Nanobody variants against cichlid S100 calcium binding protein beta

A phenylalanine in the last helix of cichlid S100 calcium binding protein beta offers a binder a broad aromatic face, with a pair of cysteines a turn away and acidic residues close by. It lies at one end of a largely helical, hydrophobic site, approached here by a 124-residue nanobody. All structures are models, and the effects on binding are computed estimates that no experiment has tested.

Target sequence: MMTDLETSMATIIAVFQKYSEREGDKHKLKKGELKDLLHDELPDLMASVNDQAALDSLMESLDTDGDAECNFQEFMAFIATVTVCCHEFFKDEHE

Starting nanobody: QVQLQQSGGGLVQAGGSLRLSCAASGRSSIILFMGWFRQAPGKEREFVGGILYLGSGTTYADSVRGRFTISRDDAKATVYLQMNSLKPEDTAVYYCATMALNLDYPLSPNAKIWGQGTQVTVSS

Predicted starting complex, target first:
Amino acid sequence: MMTDLETSMATIIAVFQKYSEREGDKHKLKKGELKDLLHDELPDLMASVNDQAALDSLMESLDTDGDAECNFQEFMAFIATVTVCCHEFFKDEHE
Amino acid sequence: QVQLQQSGGGLVQAGGSLRLSCAASGRSSIILFMGWFRQAPGKEREFVGGILYLGSGTTYADSVRGRFTISRDDAKATVYLQMNSLKPEDTAVYYCATMALNLDYPLSPNAKIWGQGTQVTVSS
Repeated sequence: MMTDLETSMATIIAVFQKYSEREGDKHKLKKGELKDLLHDELPDLMASVNDQAALDSLMESLDTDGDAECNFQEFMAFIATVTVCCHEFFKDEHE
Repeated sequence: QVQLQQSGGGLVQAGGSLRLSCAASGRSSIILFMGWFRQAPGKEREFVGGILYLGSGTTYADSVRGRFTISRDDAKATVYLQMNSLKPEDTAVYYCATMALNLDYPLSPNAKIWGQGTQVTVSS
């Protein structure tokens, strides 16, 4: 039986693959696939971002090797950064 | 950098209502949460309530739960604090605050950004 943390990690991987498998390199997210992932899986976050320039800037920030695609490592860095920021909100709530 | 513009506030009798607004503007950014805080004279700033842009969760301090409601209008990049059944002890300067994602490489959180403050005075 998987723990909550193990399930969470497996789910993150599965979500990435769900979108990366659509076209081209099935292990990387193209800009369109990343956009779809963000809109479908993080709709509340994306509602605050209703600006194409922000999405373009995000993709550029994630594309560390310059291939105009987001690999899993880059995706995980994004998830980690967002999670850390959200954790700071909970710390403020209890301080 | 994101900037927050507050509006609303003023003087109201106990039992009355007010709605505060907090509008985000500035550089293209990804906003992660919007929180409301208040500071009464001679007291420390305290958390009132907030909304996380991850799962649309809202949270309230016990002192305002059931009386205050946070809502959002994403088209206007604005968050509202609806304050009902106001009491004299709700008198304070109210601040909104946010944390946005810094999209410059490498990705990092920005420092917390504060609105200018709005006075709310509840008379008996």

Numbering runs sequentially along each chain, without an antibody scheme, and replacements always refer to the nanobody. At the start, its CDR1 touches the target around L45 and C85, CDR2 spans target D44 to F90, and CDR3 lies between target L58 and F78.

The first variant, L101Y in CDR3, leaves predicted affinity about the same, so the starting design stays. The leucine rests against target F78 and T81, and tyrosine also reaches L58. However, nanobody Y105 and L107 lose target T64 and S61, so the extra reach seems to be a trade.

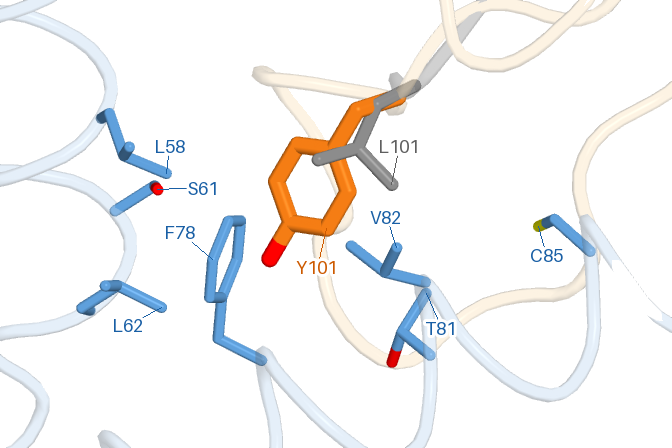
L101Y, with the old side chain gray, the new one orange and target residues, including L58, F78 and T81, blue. Dashes in these pictures mark polar contacts in a single prediction; only those that persist from model to model count as bonds in the text.

With F33M in CDR1, the modelled interface is essentially unchanged, and the replacement is dropped. Phenylalanine meets target F89, while the flexible methionine adds C85 and C86. Nanobody M99 and K112 gain contact with target F89 as F47 and L52 lose it, which looks like a redistribution of similar packing.

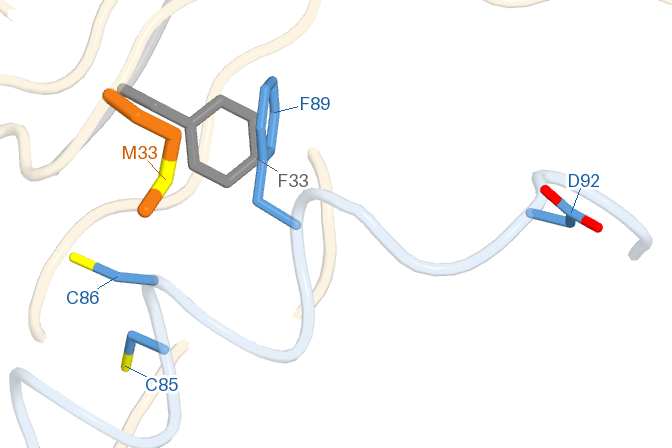
F33M beside target C85, C86 and F89.

L101W is predicted to bind more weakly than the starting design. Tryptophan keeps the leucine's contacts with target F78 and T81 and adds L58 and V82, but nanobody Y105 loses target T64, and L107 loses both S61 and F78. With tyrosine, L107 still holds target F78, so the larger indole probably crowds its neighbour out.

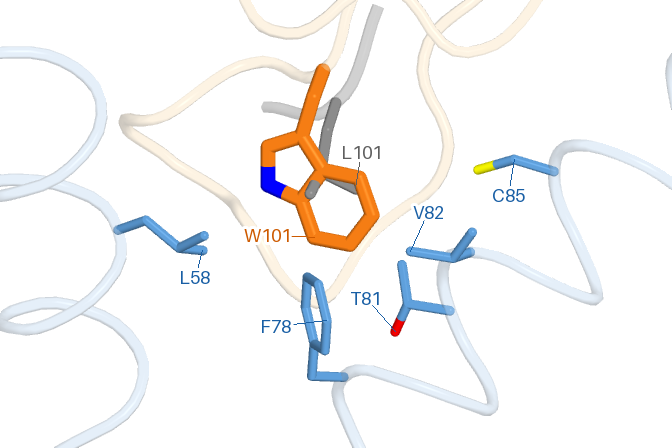
L101W among target L58, F78, T81 and V82.

Under L52D/L107P, the modelled interaction gets weaker. In CDR2, L52 covers target C86, F89 and F90, whereas aspartate finds no lasting partner. In CDR3, proline keeps target S61 and gains a backbone hydrogen bond with T81, but gives up L58, L62 and F78. Both replacements strip away hydrophobic packing, and either could account for the loss.

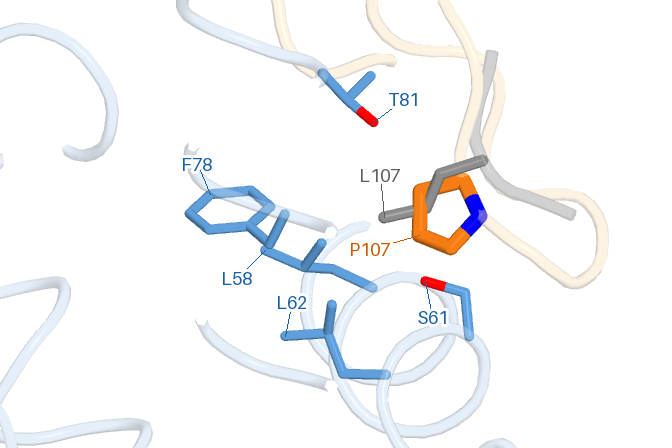
L107P with target L58, S61, L62, F78 and T81.

I30F/G50Y makes no appreciable difference to predicted affinity and is not kept. In CDR1, F30 adds target M46 to the isoleucine's L45, V49 and L58. In CDR2, glycine only grazes target F89, while tyrosine lies against F89 and F90. Nanobody F47 and L52 lose target F89, so the new ring may simply displace existing contacts.

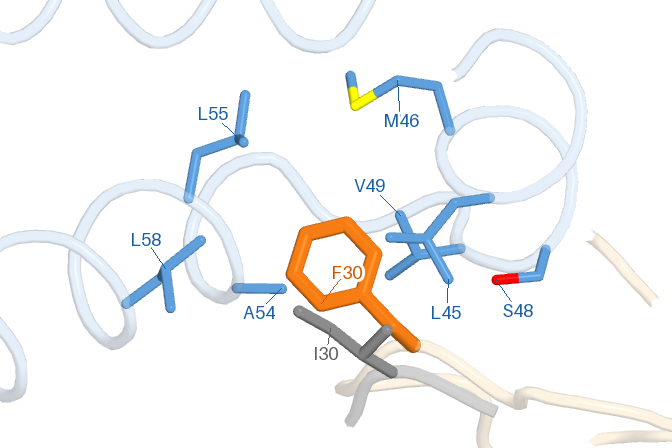
I30F near target L45, M46, V49 and L58.

With G50L/L54I, the modelled interface deteriorates. L50 reaches target F89 and F90, but the pose shifts, and the new isoleucine in CDR2 only brushes the target C86 that leucine lay against. Nanobody L52 loses target C86 and F89 as well. Filling the space beside the glycine may disturb how CDR2 sits.

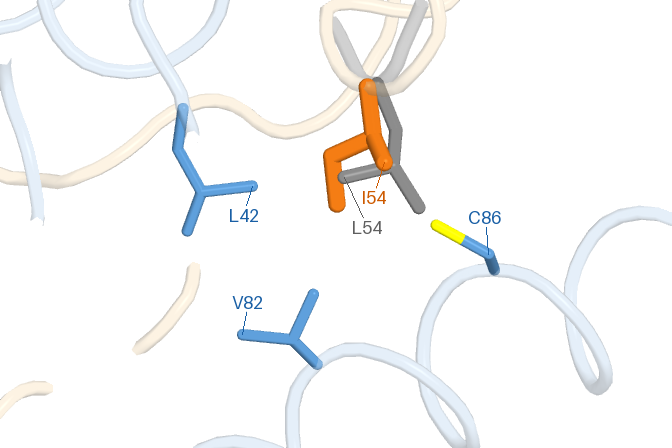
L54I near target L42, V82 and C86.

For I30L/L54I, predicted affinity rises, making this the best design so far. L30 keeps target L45 and V49 and exchanges L58 for F78, while I54 this time retains target C86. Nanobody D104 gains a hydrogen bond to target S57 and P106 settles on L58, although other contacts go. A subtle reseating of the loops is plausible, but neither replacement can be credited alone.

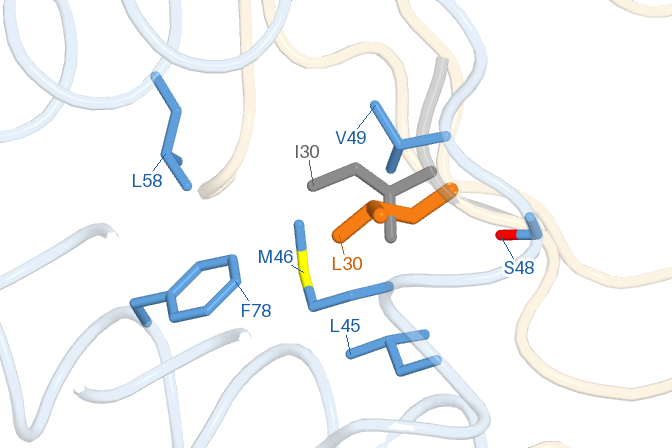
I30L with target L45, V49, L58 and F78.

S28D/L30I/M34V/N102D is predicted to bind more tightly still, and all four replacements are carried forward. The restored I30 meets target L45, V49 and F78 just as leucine did, so that reach does not require leucine. In CDR1, D28 comes near the like-charged target D51, where serine skimmed A54, and V34 is as marginal to target F89 as methionine was. Position 102 in CDR3 has no steady partner before or after. Nanobody S56 regains hydrogen bonds to target D44 and D104 loses its bond to S57, but the contacts do not really explain the gain.

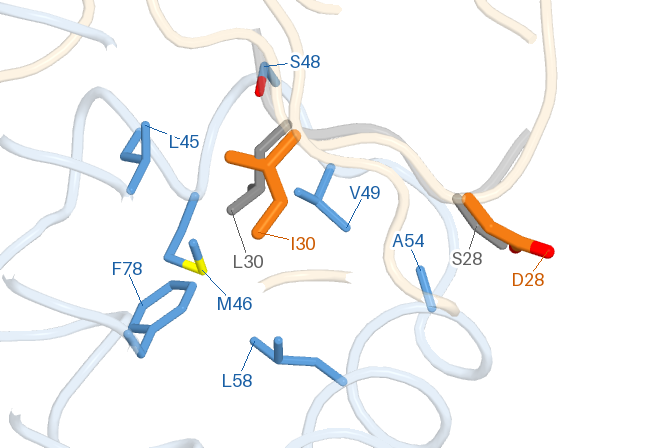
L30I and S28D with target L45, V49, A54 and F78.

F33V leaves the modelled interaction about as strong as in the best design so far, which stays. Phenylalanine now touches target E88 and F89, while valine touches F89 and F90. Framework F37 and F47 pick up target F89 and F90 respectively, perhaps compensating for the smaller side chain. As with methionine, an aromatic ring seems dispensable here.

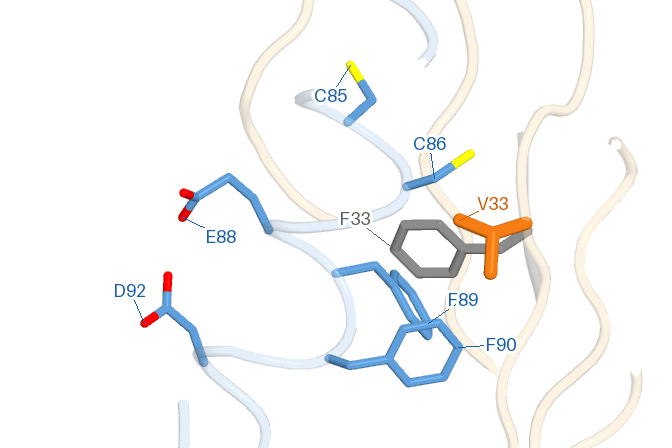
F33V beside target E88, F89 and F90.

For Y53T/I54V/S56R/L103W, predicted affinity falls sharply, and the model cannot place the nanobody reliably. Beforehand, Y53 lies on target L45 and S48 with a backbone hydrogen bond to L45, I54 touches C86, and S56 bonds to D44. In CDR3, L103 sits against target A54 and L58. Disturbing both loops may be too much, but no new contacts can be read.

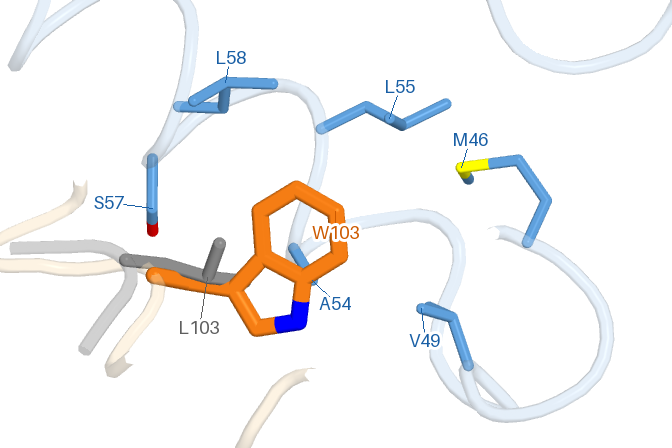
L103W with target V49, A54, S57 and L58.

D28W/G50M/M99F/L107Y is predicted to bind far more weakly, again without a trustworthy pose. Every replacement adds bulk, including where CDR3 already fits closely: M99 against target C85 and E88, and L107 against L62, A77 and F78. Crowding is a reasonable guess, though the culprit is unknown.

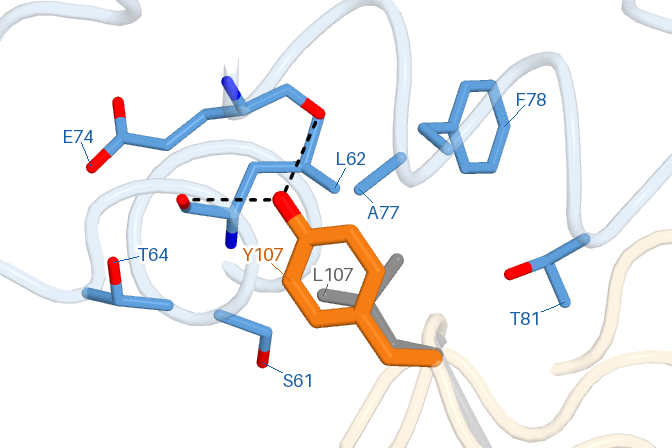
L107Y with target L62, A77 and F78.

L103I has little effect on the modelled interface and is set aside. Isoleucine keeps target L58 and the backbone hydrogen bond to S61, exchanging A54 for S57. On this background, either aliphatic shape appears adequate.

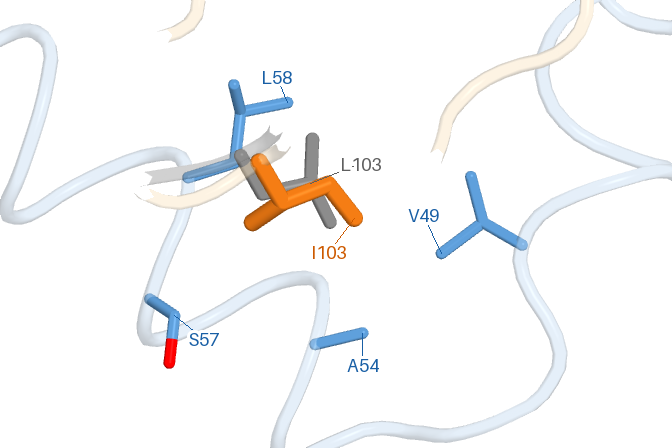
L103I beside target A54, S57 and L58.

With G55R in CDR2, the modelled interaction gets stronger, and this becomes the best design so far. Glycine lies at the fringe of target D44, and arginine makes only glancing contact with D44 and F90. The gain belongs to this replacement, yet no salt bridge appears. Longer-range attraction to the acidic target is one possible reason.

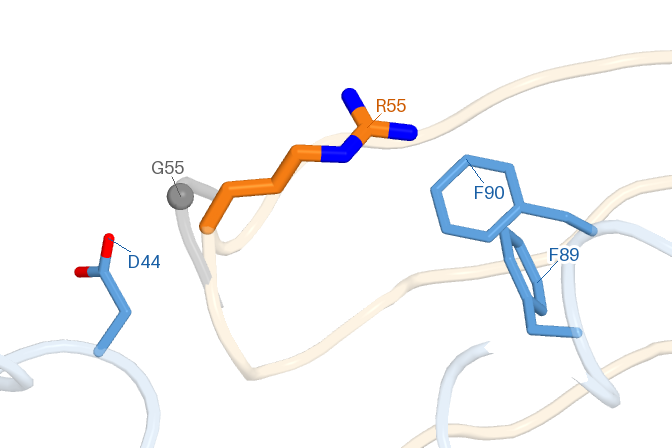
G55R near target D44, F89 and F90.

Under V34M/Y53W/P106R/K112A, the modelled interface deteriorates severely, and no dependable pose remains. V34 is peripheral, but Y53 sits on target L45 and S48, P106 nestles among L58, S61, L62 and F78, and K112 forms a salt bridge with D92. Putting a charge into that hydrophobic patch, removing the bridge or enlarging the ring could each be costly.

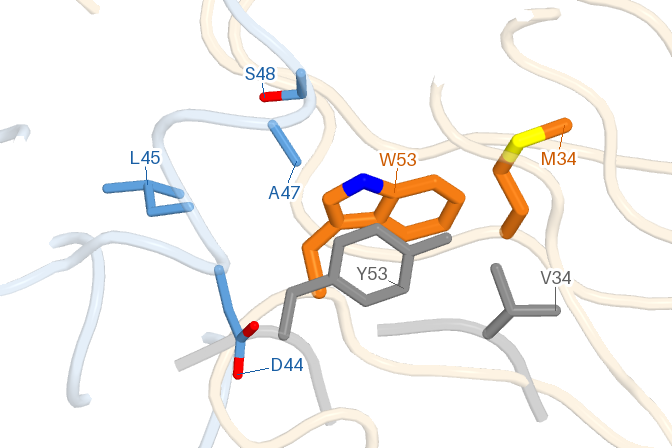
Y53W and V34M with target D44, L45, A47 and S48.

Y53F/M99E brings a large fall in predicted affinity. F53 preserves the tyrosine's contacts with target L45 and S48, including the backbone hydrogen bond. E99 keeps target C85 but loses E88, as does nanobody F33. Repulsion between the glutamates is the likelier explanation, although the missing hydroxyl is not tested separately.

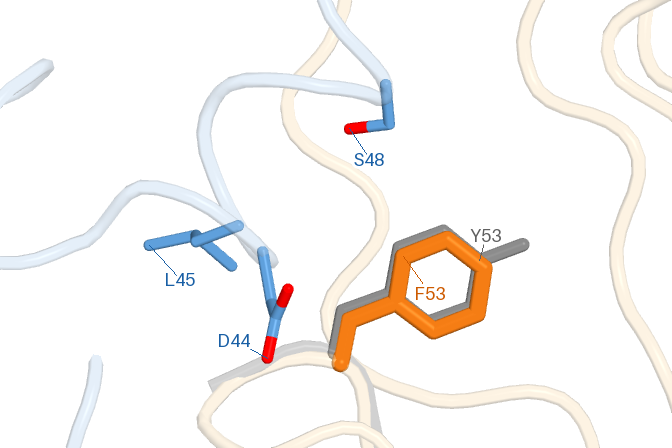
Y53F with target D44, L45 and S48.

G50A/L103I is predicted to bind much more weakly than the best design so far. Alanine makes firmer contact with target F89 than glycine did, while I103 keeps L58 but loses A54 and the backbone hydrogen bond to S61. Since L103I alone was neutral before R55 arrived, suspicion falls on alanine or the combination. Simple bulk is an incomplete explanation, because tyrosine at position 50 was tolerated alongside I30F.

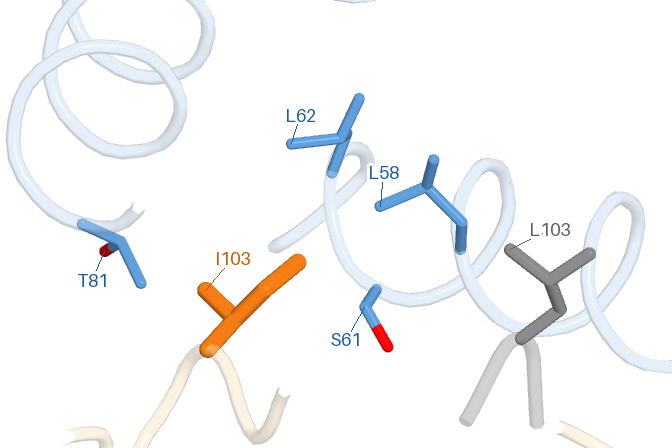
L103I with target L58, S61, L62 and T81, the old nanobody laid onto the new pose.

The best design overall is the G55R variant, which carries S28D/M34V/L54I/G55R/N102D relative to the start. It is predicted to bind far more tightly than the starting nanobody, with moderate confidence in the modelled interface.

Final nanobody: QVQLQQSGGGLVQAGGSLRLSCAASGRDSIILFVGWFRQAPGKEREFVGGILYIRSGTTYADSVRGRFTISRDDAKATVYLQMNSLKPEDTAVYYCATMALDLDYPLSPNAKIWGQGTQVTVSS

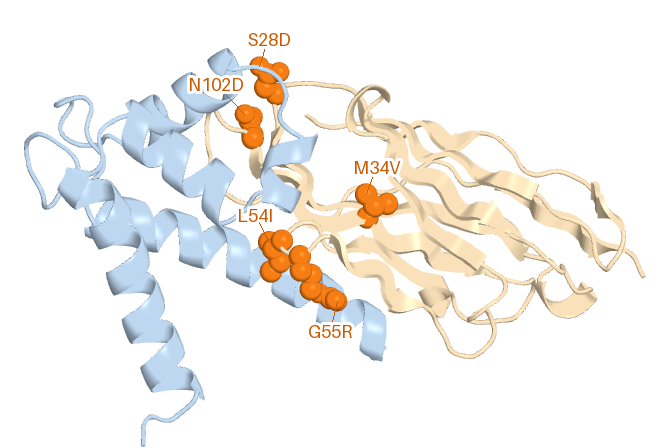
The final complex, with the target pale blue, the nanobody pale orange and side chains that differ from the start as orange spheres.

For this target, the predictions favor moderately sized hydrophobic side chains across the helical surface. Nanobody I30, L101, L103, P106 and L107 cover the stretch from target L45 through L58 and L62 to F78 and V82, while L52, I54 and M99 cover target C85, C86, F89 and F90. Position 33 accepts phenylalanine, methionine or valine. Around the edge, the favored design keeps nanobody Y53 bonded to the backbone of target L45, framework R72 bonded to that of D44, and K112 paired with target D92. Arginine at nanobody position 55, near target D44, is the one gain traced to a single replacement.

The predictions argue against tryptophan at nanobody position 101 and, less certainly because they came with other changes, against acids at 52 or 99 and the loss of leucine at 107. Glycine remains the safest choice at 50, since no variant with a side chain there improves the modelled interface. Added contacts tend to bring no predicted benefit here when neighbouring residues lose theirs.